# Mutating a minibinder against GMP synthase subunit A

The binder covers a patch of GMP synthase [glutamine-hydrolyzing] subunit A where a helix rich in aromatic and basic side chains meets neighboring strands and loops. Model-built interfaces are the basis for every structure and outcome here, so all are predictions rather than measurements.

Target sequence: MKVYVIDNGGQWTHREWRVLKYLKVDTKILPNTTPFEEIGDVDALVLSGGSPSIASEAGRMGNNGLYLDKAPYPILGICAGMQFLCTHFGGTMGPAARPEFGKATLHVDSDGDIFNGLPREFTVWQSHNDEVKTLSEDFEVLAHTDSCRIEAVKHRKRPIYGLQFHPEVENTDHGYDIFSNFLKVVEQWNK

Starting binder, 65 residues: SEEKMFEYRLEMARRLAAQVKNYPGYSRAEYERMFREAEAAGPDDEDEIDDALDYLIDIFMANMQ

Here is the predicted structure of the unmutated complex.
């Protein structure tokens, strides 16, 4: 299985690669300027978090829009990656009413897929000043925190997932399980 | 290529070092030593670049409060 990480300038892009390596995935980190045709035959992409504010610096997300439009395989967006994919498909974002930094309690609203077999509540690690405000009808909300209504999303027709929190860091409970569940989605989709 | 992926990880280390260079716990001398060791080890020894990146990430996380 090949799952590549697209770097959007995040502080934890290396940890996303490291989790995939630990899970025995064939993985690389690629610049977000990588042409889609140069990514090659992969089974999925992970879109990392980043320093760019999507509201004012969406151009710094490089080719993420092309990946979302053209990929025939699953995509997982993390933090800025989630925010970008949500707005790319017609959602909106803006400053968070209550920015989240450090530990927060995640409440799972729709279990299964990436949350399969996980508790309905667990600790996640946050680092965001902005949040997704609205979603297109093509997306459903999977989880929230007390401060943020839209913490995880899924596209209704394509295997595209977004997480506002950071599953790749040790301070998030069940982070490895979330990635492992995503890899199960990847395996089923590509069959 | 493994060489291109390795070069990109060195660039990620430079980027993260620039973000944390003024944070408590950051040592330029320690980072530069780790970075030189990672360059010398090359793409075949991922432990050295991993150590440099983990050092920087740990500085960042300790200062997120």

The binder's first helix runs across target D7, Q11, H14, W17, K28 and I29. Its third helix lies along target H14, R15, W17, R18 and K21, and its tail reaches target W12 and W125. Both chains have an R15. Mutations always refer to the binder, and each variant is compared with the parent sequence, the best design so far.

## Y8K+I57E+M64N

Predicted affinity falls sharply with Y8K+I57E+M64N. In the parent sequence, binder Y8 hydrogen-bonds to target D7 and rests against I29 and P31. Binder I57 meets target H14 and R15, while binder M64 lies against target W12, W125 and S127. Making all three more polar plausibly costs hydrophobic contact, but the variant has no reliable modelled placement to show this.

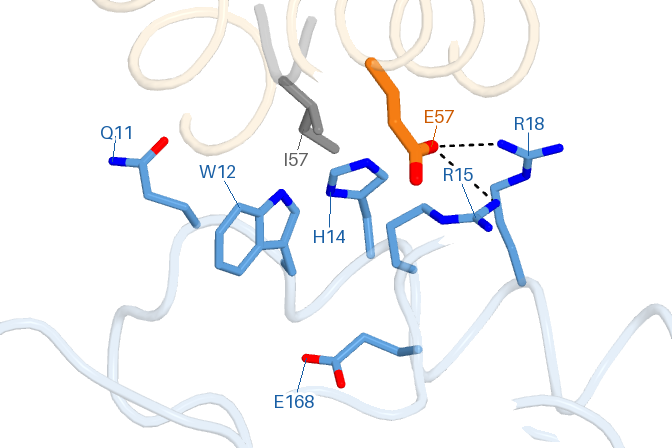
I57E near target Q11, W12, H14 and R15, with the old side chain gray, the new one orange and target residues blue. Here and below, any dashes link polar atoms that lie close in one sampled model; a bond that most other predictions lack is treated as absent in the text.

## Y8T+Q19S+F60L

Y8T+Q19S+F60L gives weaker predicted binding. Each side chain shrinks, including binder Q19, which hydrogen-bonds to target Q11, and binder F60, which covers target Q11 and W12. The replacements may fall short of their partners, though the docking is too uncertain to tell.

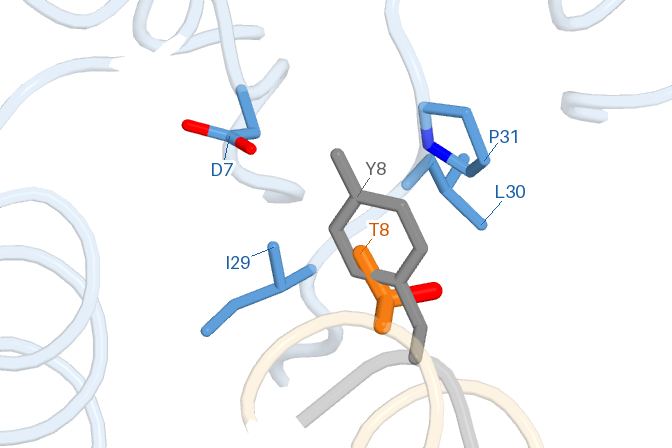
Y8T near target D7, I29 and P31, with the variant laid onto the earlier design's pose.

## D50H

With D50H, predicted affinity falls. Binder D50, in the third helix, sits against target H14 and W17, and no dependable pose emerges for the histidine. A negative charge may simply suit this basic stretch of the target better.

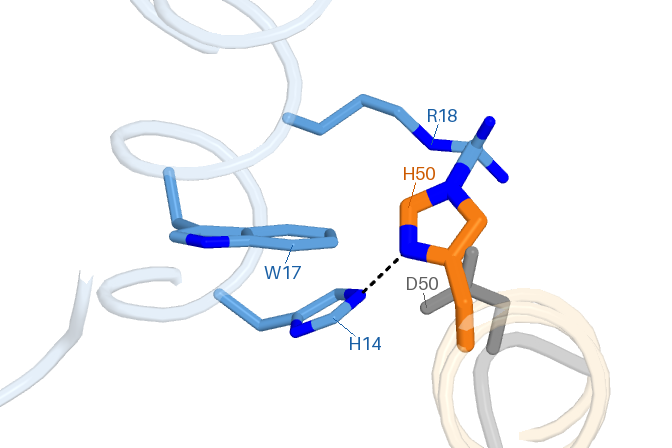
D50H beside target H14, W17 and R18.

## L53F

L53F makes predicted binding much stronger. Both leucine and phenylalanine touch target H14, but an aromatic ring offers histidine a broader, flatter face, a likely reason for the gain.

The interface also shifts. Binder R9, I57 and M64 gain contact with target I29, W12 and F101, respectively. Binder D50 and I57 stop packing against target H14, and binder D58 loses its salt bridge to target R15. This variant becomes the parent sequence.

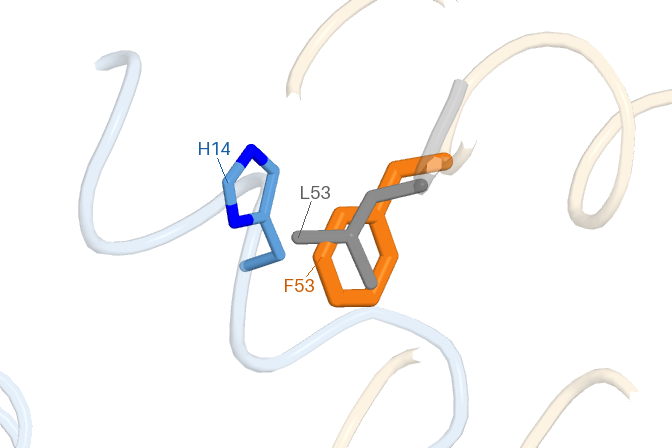
L53F next to target H14.

## Y8V

Predicted affinity falls steeply with Y8V. Tyrosine gives the first helix both a hydroxyl for target D7 and a ring for target I29 and P31, whereas valine only grazes I29. A new contact between binder M12 and target D7 does not compensate. Hydrophobicity alone seems insufficient here without tyrosine's reach or hydrogen bond.

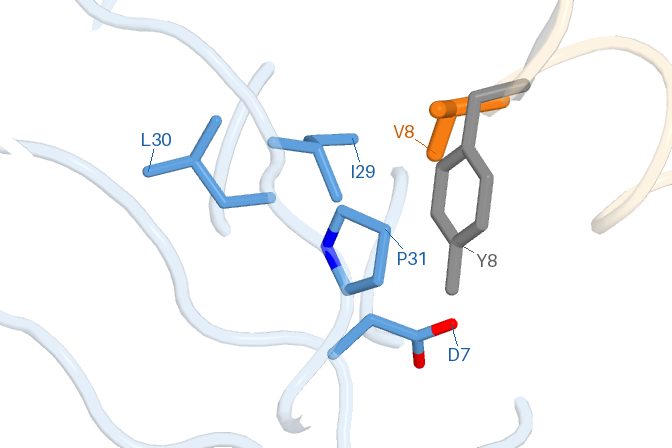
Y8V among target D7, I29, L30 and P31.

## M5Q

M5Q leaves predicted affinity essentially unchanged. Glutamine keeps methionine's contact with target K28 and adds a hydrogen bond to the backbone of target I29. Elsewhere, some contacts form and others go, including a hydrogen bond from binder D50 to target H14. An added bond need not bring a net gain, and the parent sequence stays.

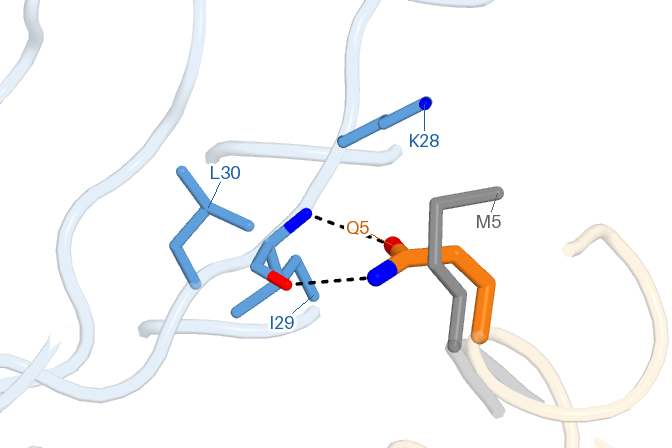
M5Q alongside target K28, I29 and L30.

## R9K+I57H+M64Q

Predicted binding is far weaker for R9K+I57H+M64Q. Binder K9 keeps target W17 but loses I29. Binder H57 preserves contact with target W12 and R15 and adds a hydrogen bond to the Q11 backbone. The largest change is in the tail, where methionine nestles among target W12, F101, W125 and S127, but glutamine merely brushes the last two. A polar amide probably suits this aromatic cluster poorly, although its effect is not isolated.

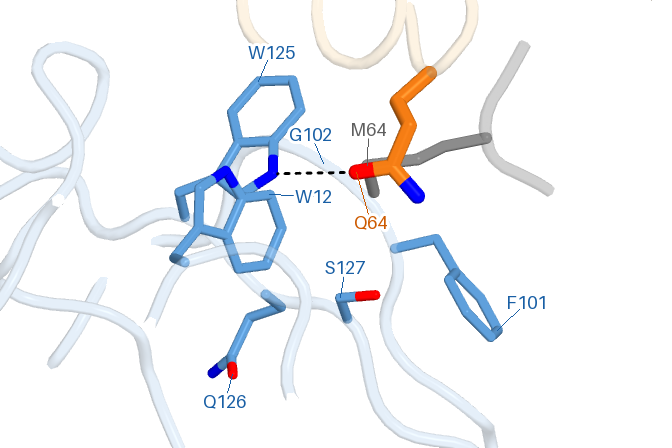
M64Q near target W12, F101, W125 and S127.

## M5Q+R9K+I57H

For M5Q+R9K+I57H, predicted affinity holds about level. Binder Q5 and H57 bond to the target backbone at I29 and Q11, and binder K9 retains target W17 and I29. Binder Q19, however, loses its hydrogen bond to target Q11. Since R9K and I57H are tolerated here, M64Q becomes the main suspect in the previous variant. The parent sequence is kept.

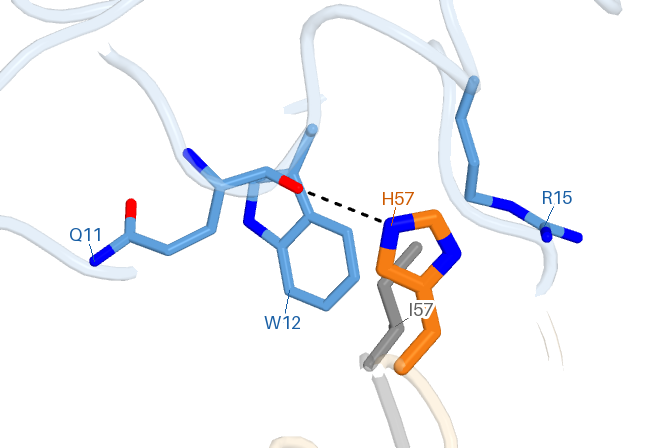
I57H beside target Q11, W12 and R15.

## Y8K+R15H+F60H

Y8K+R15H+F60H causes a large fall in predicted affinity. In the parent sequence, binder R15 forms a salt bridge with target D7, touches G9 and bonds to the G10 backbone. Histidine is shorter and usually neutral, so it is unlikely to do the same. The rings of binder Y8 and F60 are replaced too, and without a trustworthy pose the loss cannot be apportioned.

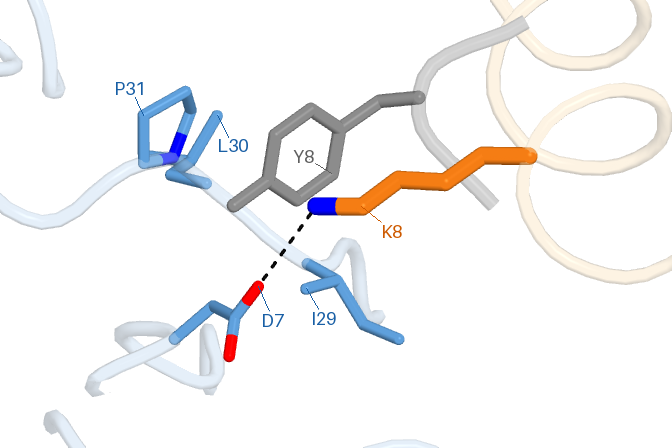
Y8K near target D7, I29 and P31.

## R15Y+D54M+F60Q

Much weaker binding is predicted for R15Y+D54M+F60Q. Binder Y15 gives up target D7, G9 and G10 for a glancing touch on S51. Binder M54 still meets target R15 and R18 but cannot form aspartate's salt bridges. Binder Q60 stays against target Q11 and W12 and adds hydrogen bonds to them. The lost charge pairs may outweigh those bonds, though the first helix's contacts also rearrange.

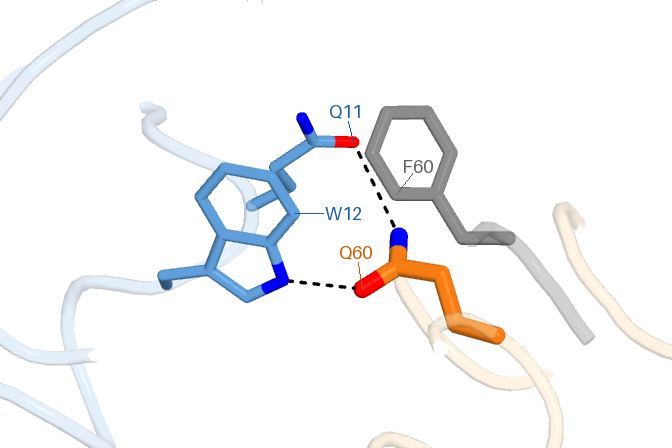
F60Q next to target Q11 and W12.

## R9K

R9K alone makes no appreciable difference to predicted affinity. Lysine, also long and positive, keeps arginine's contacts with target W17 and I29 and adds H14. The parent sequence stands.

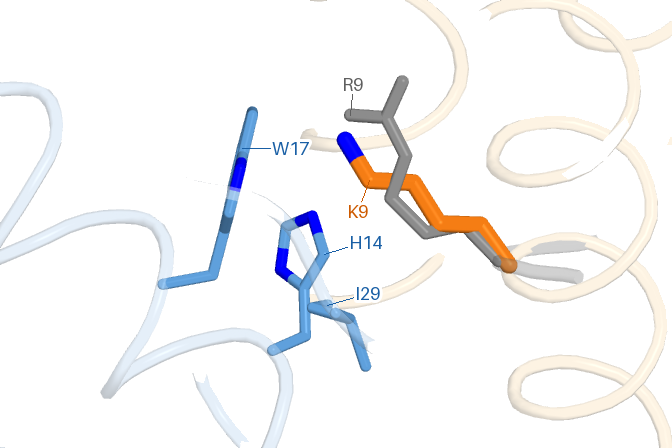
R9K among target H14, W17 and I29.

## R9T

Predicted binding is also about the same with R9T. The short threonine loses target W17 and I29 and scarcely reaches H14. The long side chain's contacts therefore seem to contribute little, a reminder that touching the target does not make a residue essential. The parent sequence again remains.

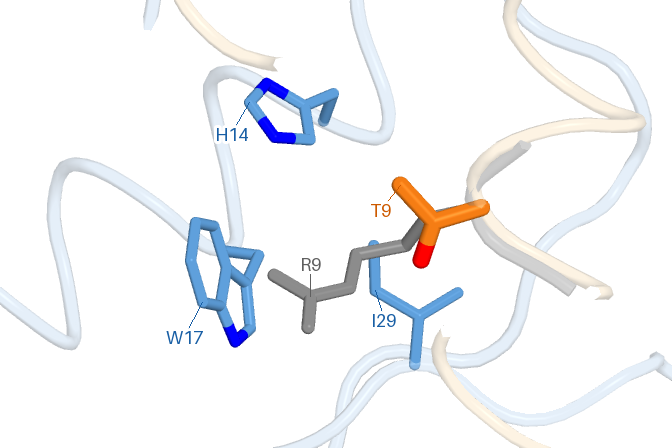
R9T near target H14, W17 and I29.

## M5Q+R9K+Q19E

Predicted affinity rises with M5Q+R9K+Q19E. Binder Q5 again bonds to the backbone of target I29, and binder K9 spans target H14, W17 and I29. Where binder Q19 hydrogen-bonds to target Q11 and S51, E19 keeps only the Q11 bond but also lies snugly against that residue.

A carboxylate can be a good acceptor for a glutamine amide, and M5Q and R9K are each neutral alone. This points toward Q19E, but it is never tested singly, so the combination may be needed. All three mutations enter the parent sequence.

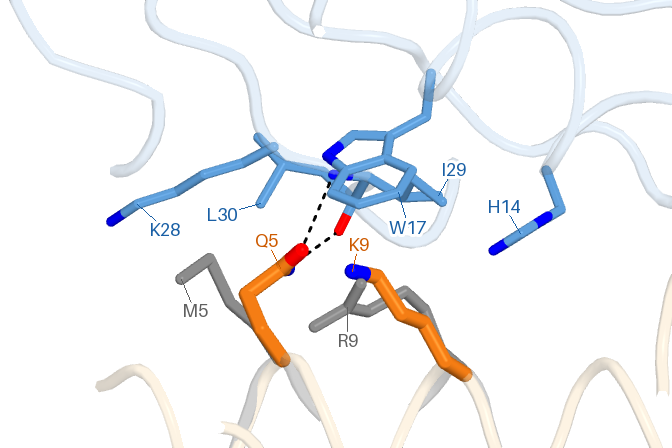
R9K and M5Q with target H14, W17, K28, I29 and L30.

## D50H+I57H+M64Q

D50H+I57H+M64Q greatly weakens predicted binding. Binder D50 now has a hydrogen bond to target H14 and a salt bridge to R18, and histidine loses both while touching W17 and R18. Binder H57 trades target Q11 and W12 for R15 and a hydrogen bond to E170. Binder Q64 retains only target W125. These losses echo the earlier D50H and M64Q variants, though each mutation's share is unknown.

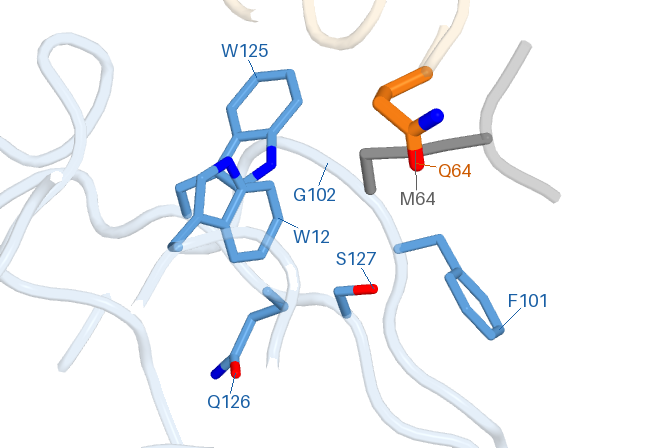
M64Q by target W12, F101, W125 and S127.

## K9Q+R15Q+D54S

With K9Q+R15Q+D54S, predicted affinity falls. Binder Q9 matches lysine's contacts, but binder Q15 and S54 make no lasting contact with the target, giving up salt bridges to its D7 and R18. Given the tolerance at binder position 9, the missing charges are the likelier cause, even though binder E46 picks up target R18.

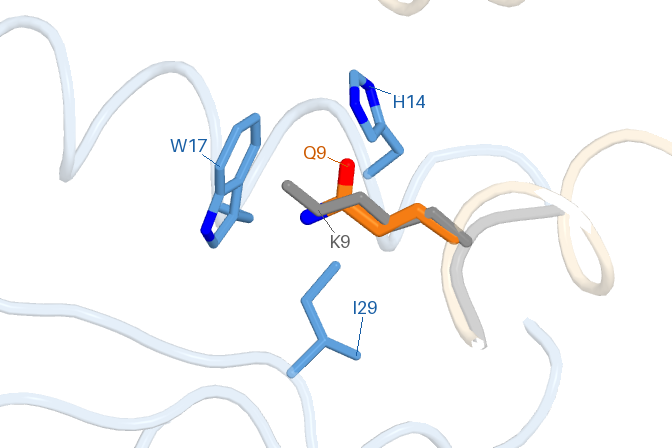
K9Q among target H14, W17 and I29.

## The final design

The best design carries M5Q+R9K+Q19E+L53F. Its interface is modelled with confidence, and its predicted binding is much stronger than the starting binder's.

Final sequence: SEEKQFEYKLEMARRLAAEVKNYPGYSRAEYERMFREAEAAGPDDEDEIDDAFDYLIDIFMANMQ

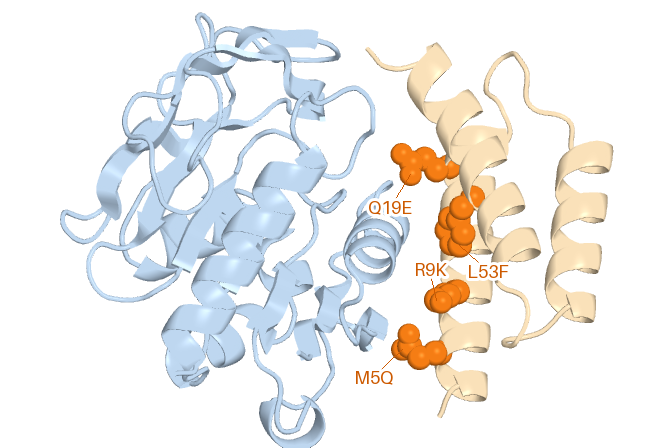
The final complex, with the target pale blue, the binder pale orange and side chains that differ from the start as orange spheres.

## What this target wants

The predictions favor aromatic side chains at two binder positions: tyrosine at 8, bridging target D7, I29 and P31, and phenylalanine at 53, against target H14. Single mutations support both, along with aspartate over histidine at binder position 50.

Combined mutations give less direct support for binder R15 opposite target D7, binder D54 opposite target R18, binder F60 over target Q11 and W12, and binder M64 in the aromatic cluster around target W125. Binder E19, facing target Q11, is favored in the company of Q5 and K9. Binder M12, L16, E46 and M61 also line the interface but are untested.

Binder positions 5 and 9 tolerate change, and 57 accepts histidine in one setting. The predictions argue against shrinking binder Y8, removing the charges that complement target D7 and R18, or putting a polar amide at binder position 64.